# Mutating a minibinder against an archaeal DUF3227 protein

A surface that mixes hydrocarbon with charge poses a chemical problem: a binder must cover the greasy side chains without leaving the polar ones short of partners. The site on this target, a DUF3227 domain-containing protein from a Candidatus Bathyarchaeota archaeon, was such a surface, mostly helical, with leucines, valines and isoleucines among arginines and glutamates.

Target sequence: MKTLEEFDKILVKVIDETLRYSLGDRTVEIFYEYLKRRGFTLSDIPRDPDFFFEELRAVLEFEDSGMRFRRISGIGVVSIIERTIVEILCRKFGLEFNEKGPIIFSQWIEKIREAYSMKSSNSTLNLVGREVRTIYGKGKHSNSG

Starting binder, 71 residues: MTEKEKKEFRKNFGKNLMEFFIEKIKKYDDPKEKEKLLDEIFDILEKYKDFLEEAGMTVEEAKEKIKEAYK

This is the structural model for those sequences.
């Protein structure tokens, strides 16, 4: 049975496993209890992943004053974690992931969710696109999004 | 978060982060992508030098460990 609820369960599992691997079980548990005290649980992640990762960034990339460090996410550790999660999901569902820098996590999750519900069509298109780019060595696109 | 939770958080973050970065570097096959990731990791280590020192490691020591995994 292919449902969006099934995708959401996979998403939460991959996020949890990646965070525990990268930050350690104890660190993750402390963060989850913090979020729970604020009314946000793991089952809420699929509906608001941006909130989840913004809170994680706040804790990891800044500890006290809160003046700066906000949204320096392009280079921070959370950016690498986000790319890792997306890469794992793309591999699991047959999508190519070629991004070399920071990504917008929620946009990629929407793309993967759509591919999950469609399956075969997206995989075929990715394969064709990659083959064309390899053969010609050109095909420059302005990637603003 | 309590001050005790923050301190434990920082200590565990630094320890696991090094292993995570080493694994990420090893998984990349493309030398160009590895070099880019290395630059990002070094930038992150500089940003979090206070956290590293609280965990008992200088930025230079951390970079050396990453370089060893990179080669």

Every structure and binding outcome here was computed, and nothing was measured in the laboratory.

At the start, the binder's first helix laid F9, F13 and F20 against the target, while its second contributed I44 and Y48, along with a salt bridge from E40. Each trial mutated the current lead, initially this starting design, and was compared with it.

## Trial 1: E40D + F51I

Predicted affinity rose with this pair of mutations in the second helix. E40 had formed a salt bridge with target R83, whereas the shorter D40 rested against target I75. F51 had only grazed target L60, but I51 packed against target F62, as binder F9 now did too. Binder L17, K36 and Y48 lost packing with target V77, K100 and E61, respectively.

Better coverage of F62 may have outweighed the losses, though neither mutation was tested alone. Both entered the current lead.

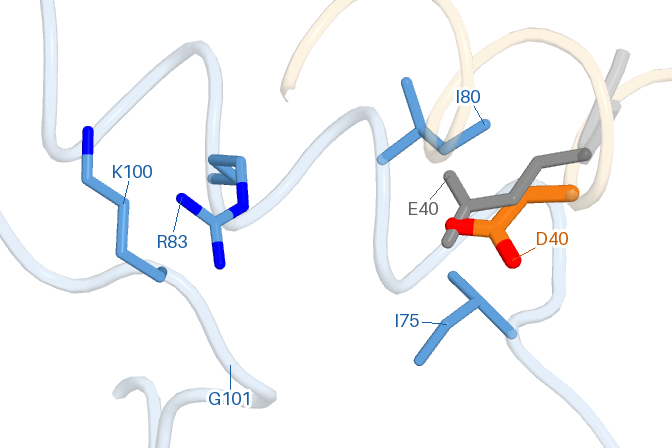
E40D near target I75, R83 and K100, with the old side chain in gray, the new one in orange and target residues in blue. The close-ups each come from a single predicted structure, whose polar contacts are dashed; the description keeps to bonds found in a majority of the models.

## Trial 2: K27R

K27R was predicted to be tolerated, with no real gain or loss. The lysine, in the first helix, had no consistent target partner. Arginine kept the positive charge and brought it close to target R91, a pairing that offered no attraction but carried no evident cost. K27 stayed.

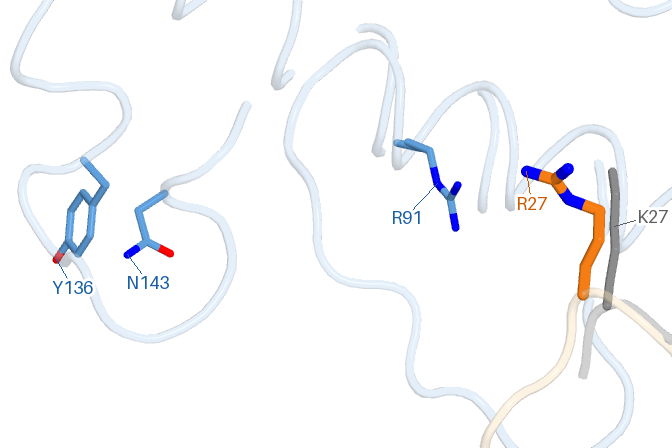
K27R with target R91, Y136 and N143.

## Trial 3: K24S

The serine variant scored below the current lead. In the first helix, K24 had done three jobs: packing against target I80, hydrogen bonding to T84 and forming a salt bridge with E87. Serine, short and uncharged, merely brushed I80. Binder Y48 gained contact with target V77 while binder E8 lost R26. The site probably needed lysine's reach and charge, and K24 was retained.

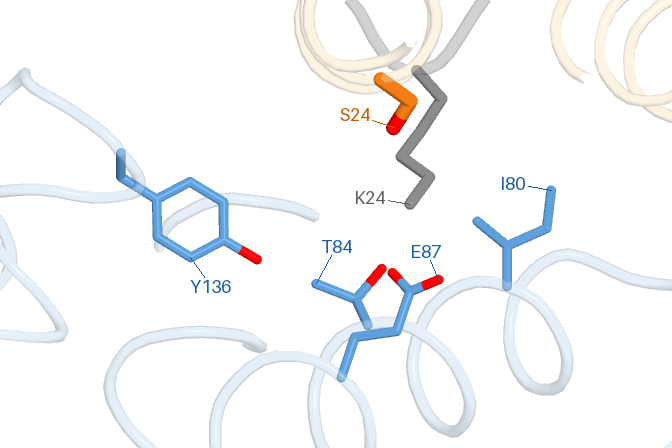
K24S with target I80, T84 and E87.

## Trial 4: N12S

Predicted affinity was higher with serine at this first-helix position. N12 had leaned on target R26 and T27. S12 kept the T27 contact and added hydrogen bonds to both its side chain and its backbone, although binder E33 lost its packing against target K100. A small hydroxyl group apparently fitted where the larger amide had found no such bonds. N12S was carried forward.

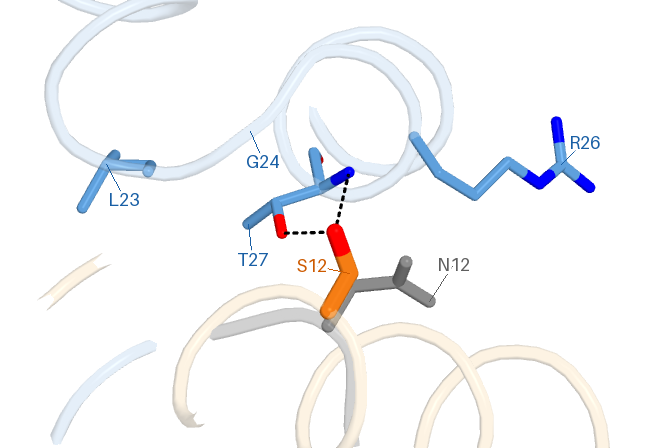
N12S with target L23, G24, R26 and T27.

## Trial 5: E19R

This charge reversal in the first helix was predicted to be advantageous. E19 had hardly reached target Y21, whereas R19 hydrogen bonded to its backbone. Arginine carries hydrogen-bond donors on a long arm and can serve a backbone carbonyl, which a charged glutamate cannot. That plausibly explained the gain, and E19R joined the current lead.

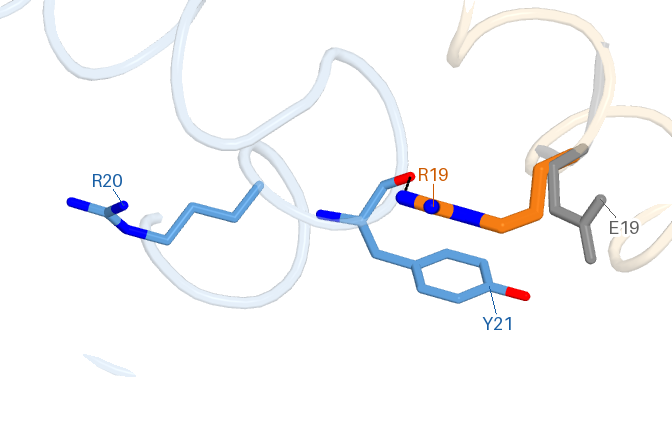
E19R beside target R20 and Y21.

## Trial 6: L17S + Y48V

Predicted affinity fell sharply when these two residues, one in each helix, were made smaller. L17 had lightly touched target V77, and S17 instead skimmed S22. Y48 had hydrogen bonded to the backbone of target L60, while valine, lacking both the length and the hydroxyl, made no lasting contact.

Elsewhere, binder F9 exchanged target F62 for F31, binder Y28 lost its hydrogen bond to E87, and binder I44 left I80. This trial could not divide the blame between the mutations, and both were dropped.

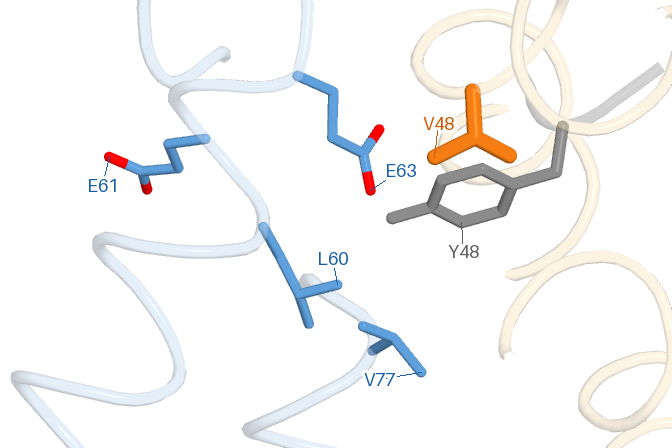
Y48V with target L60, E61, E63 and V77.

## Trial 7: E23N

The asparagine variant scored about level with the current lead. E23, in the first helix, had packed against target Y21, and N23 did the same while adding a hydrogen bond. An exposed hydrogen bond often just replaces one to water, which may be why it brought no benefit. E23 remained.

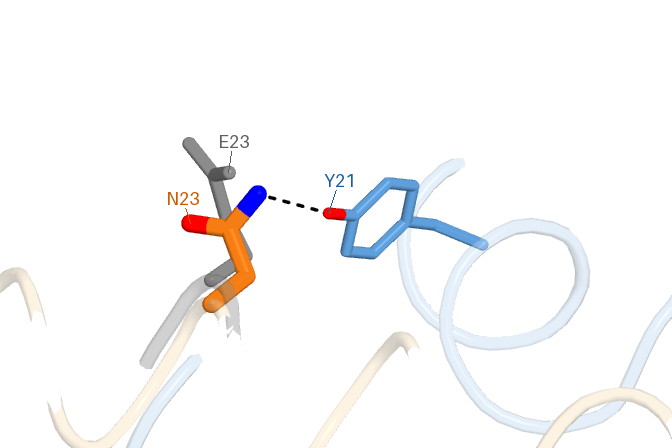
E23N next to target Y21.

## Trial 8: L17S

On its own, L17S was predicted to be severely damaging. A faint contact with target V77 again gave way to a faint one with S22, and binder K47 lost its salt bridge to target E61. The contacts at position 17 hardly explained so large a drop; leucine may have supported the binder's own helix packing.

L17S was thus enough for a large loss without Y48V, whose separate effect remained unknown. The leucine was kept.

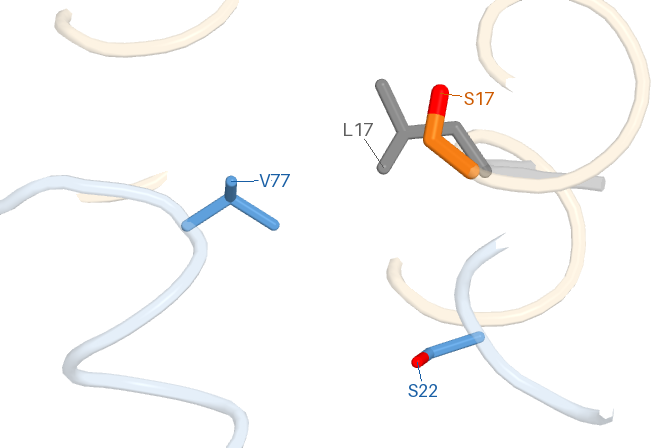
L17S with target S22 and V77.

## Trial 9: S12Y

Tyrosine underperformed serine in silico. Y12 packed against target R26 and T27, much as the original asparagine had, and gave up both of serine's hydrogen bonds to T27. Tyrosine also has a hydroxyl, but holds it at the far end of a ring. Together, the three residues suggested that a hydroxyl close to the helix suited this spot best, and S12 was retained.

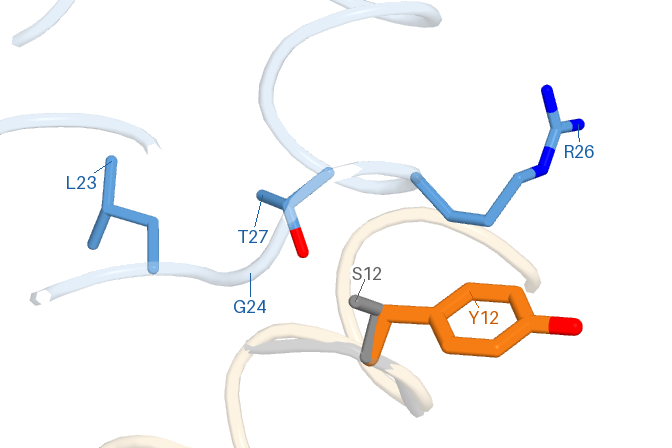
S12Y with target L23, G24, R26 and T27.

## Trial 10: L17Y

Predicted affinity was lower with tyrosine at position 17, though the drop was smaller than with serine. Y17 only glanced off target S22, replacing leucine's marginal contact with V77. Since a smaller and a larger residue had both lost ground, leucine's shape and nonpolar character probably mattered, perhaps within the binder itself. The current lead was unchanged.

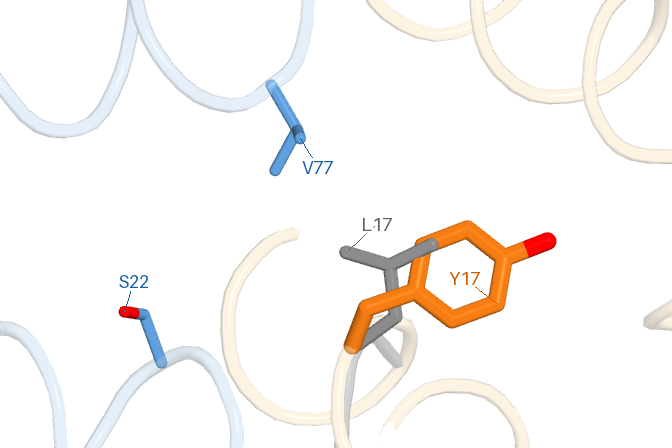
L17Y with target S22 and V77.

## Trial 11: E5D

Shortening this acid near the start of the first helix lowered predicted affinity. E5 had packed on target I30 and formed a salt bridge with R37. D5 kept the packing but not the bridge, and binder R10 lost contact with target F62. The charge was the same, so the missing methylene group likely left it short of its partner. E5 stayed.

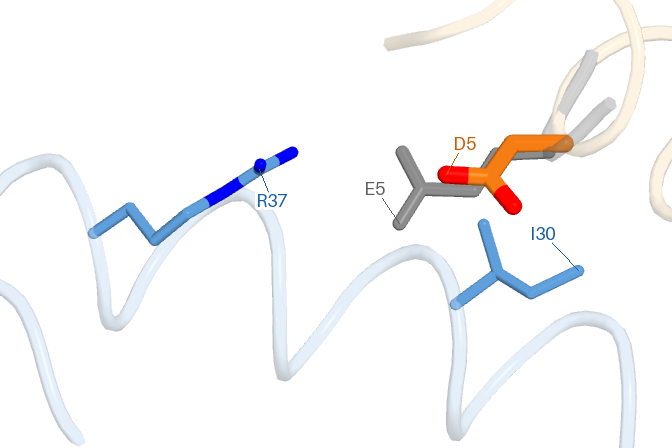
E5D with target I30 and R37.

## Trial 12: F13L

F13L scored below the current lead. From the middle of the first helix, F13 had spanned target L23, L60 and V77. Leucine kept the first two, along with a backbone hydrogen bond to target T27, but missed V77. Binder F21 also lost V77, while binder Y48 gained it. The broader ring seemed to fill this hydrophobic patch better, and it was kept.

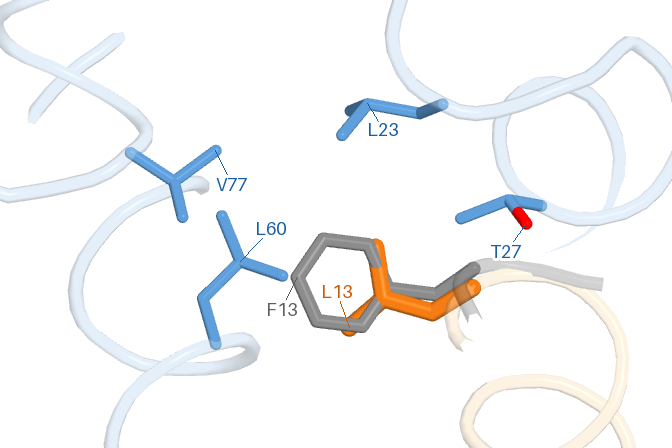
F13L among target L23, T27, L60 and V77.

## Trial 13: F20W

Tryptophan was predicted to be tolerated, leaving affinity about the same. F20, in the first helix, had packed against target Y21, S22, I80 and I81, and W20 added V77. However, binder F21 lost V77, and binder K24 lost its salt bridge with target E87. The larger ring's gain may have been cancelled by its neighbours' losses, and F20 remained.

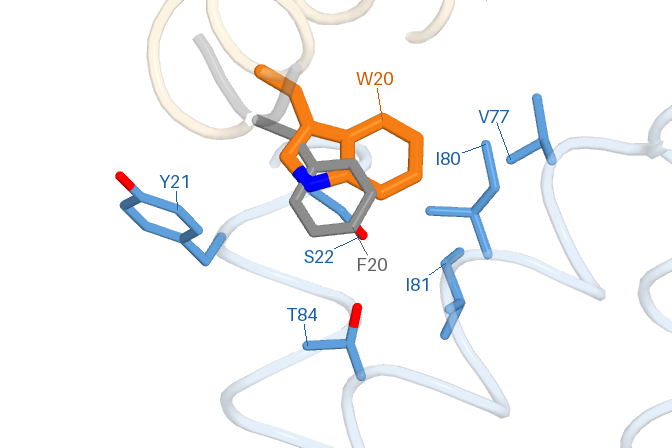
F20W among target Y21, S22, V77, I80 and I81.

## Trial 14: M1E

Predicted affinity fell steeply with glutamate at the binder's N-terminus. M1, in a loop, had packed against target Y34, whereas E1 scarcely touched Y34 or R37 and formed no salt bridge. Binder E5 also lost target I30, and binder F9 and R10 both lost F62. Methionine's flexible, nonpolar chain may have held this end of the helix in place. The mutation was discarded.

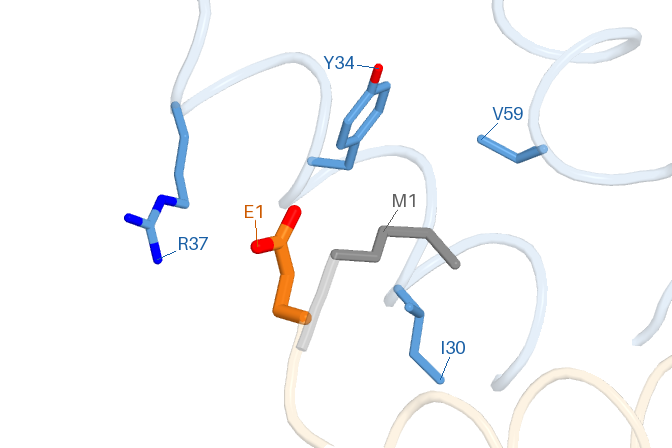
M1E with target I30, Y34, R37 and V59.

## Trial 15: K27A + E53K

This combination scored far below the current lead. Neither position 27 in the first helix nor position 53 in the second held a stable target contact, before or after mutation. The only interface loss was the salt bridge from binder K47 to target E61, so the contacts left the size of the drop largely unexplained. Altered charge interactions within the binder were one possibility. Neither mutation could be singled out, and neither was kept.

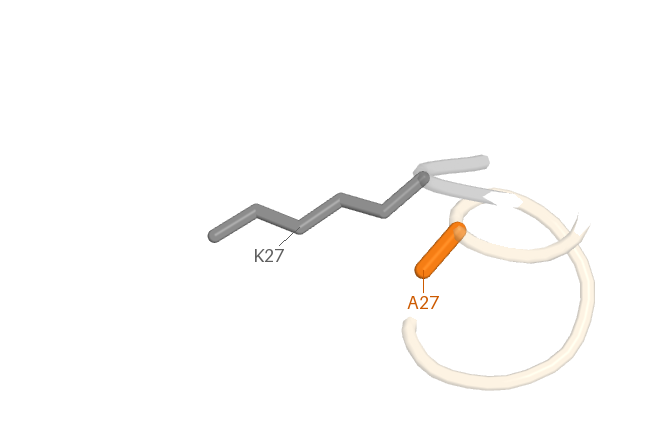
K27A, with no target residue near enough to be drawn.

## Trial 16: F20H

Histidine underperformed phenylalanine in silico. H20 kept contact with target S22 but lost Y21, I80 and I81. Given that tryptophan had been tolerated, the position appeared to need a large hydrophobic ring, and histidine was probably too small and polar. F20 was retained.

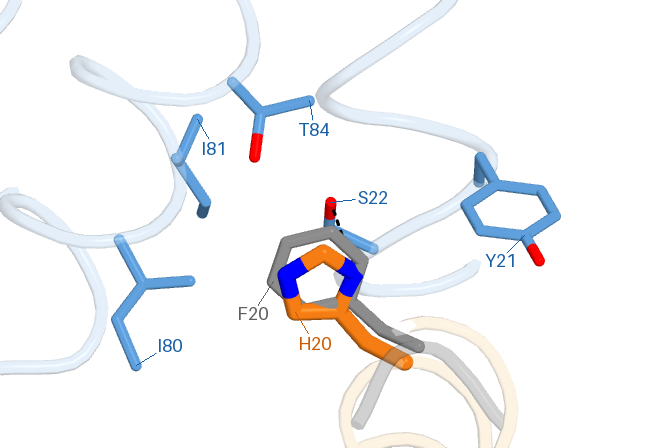
F20H with target Y21, S22, I80 and I81.

## The final design

The best design was the one reached in trial 5, carrying N12S + E19R + E40D + F51I. Its predicted affinity was far higher than that of the starting binder, and its interface was modelled with confidence.

Final binder: MTEKEKKEFRKSFGKNLMRFFIEKIKKYDDPKEKEKLLDDIFDILEKYKDILEEAGMTVEEAKEKIKEAYK

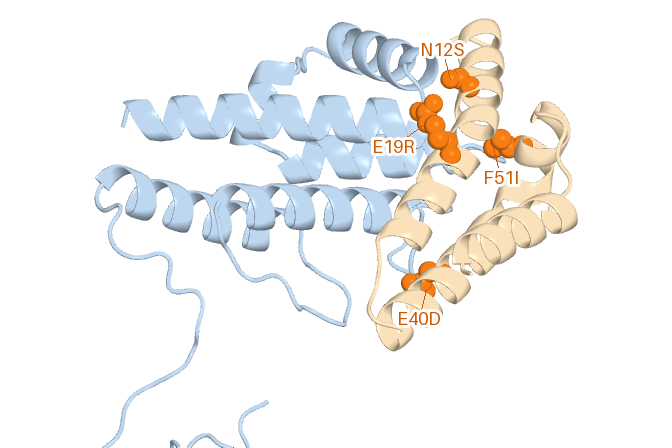
The final complex, with the target in pale blue, the binder in pale orange and side chains that differ from the start as orange spheres.

## What this target wants from a binder

The predictions favored a hydrophobic face on the first helix: F13 over target L23, L60 and V77, and phenylalanine or tryptophan at position 20 against target Y21, I80 and I81. Nonpolar M1 on target Y34 and leucine at position 17 were also preferred, the latter despite little direct contact. Binder F9 and I44 extended the modelled packing but were never mutated.

Around that face, the predictions favored polar side chains of matching length: a small serine at position 12 for target T27, arginine at 19 for the backbone of target Y21, glutamate at 5 for target R37 and lysine at 24 for target T84 and E87. D40 and I51 were supported only as a pair.

The changes to avoid, by these predictions, were shortening E5 or K24, shrinking the rings at 13 and 20, and placing a bulky ring at 12, an acid at 1, or serine or tyrosine at 17. Extra contacts did not guarantee higher predicted affinity, and positions away from the target were not necessarily safe to change, as K27A + E53K showed.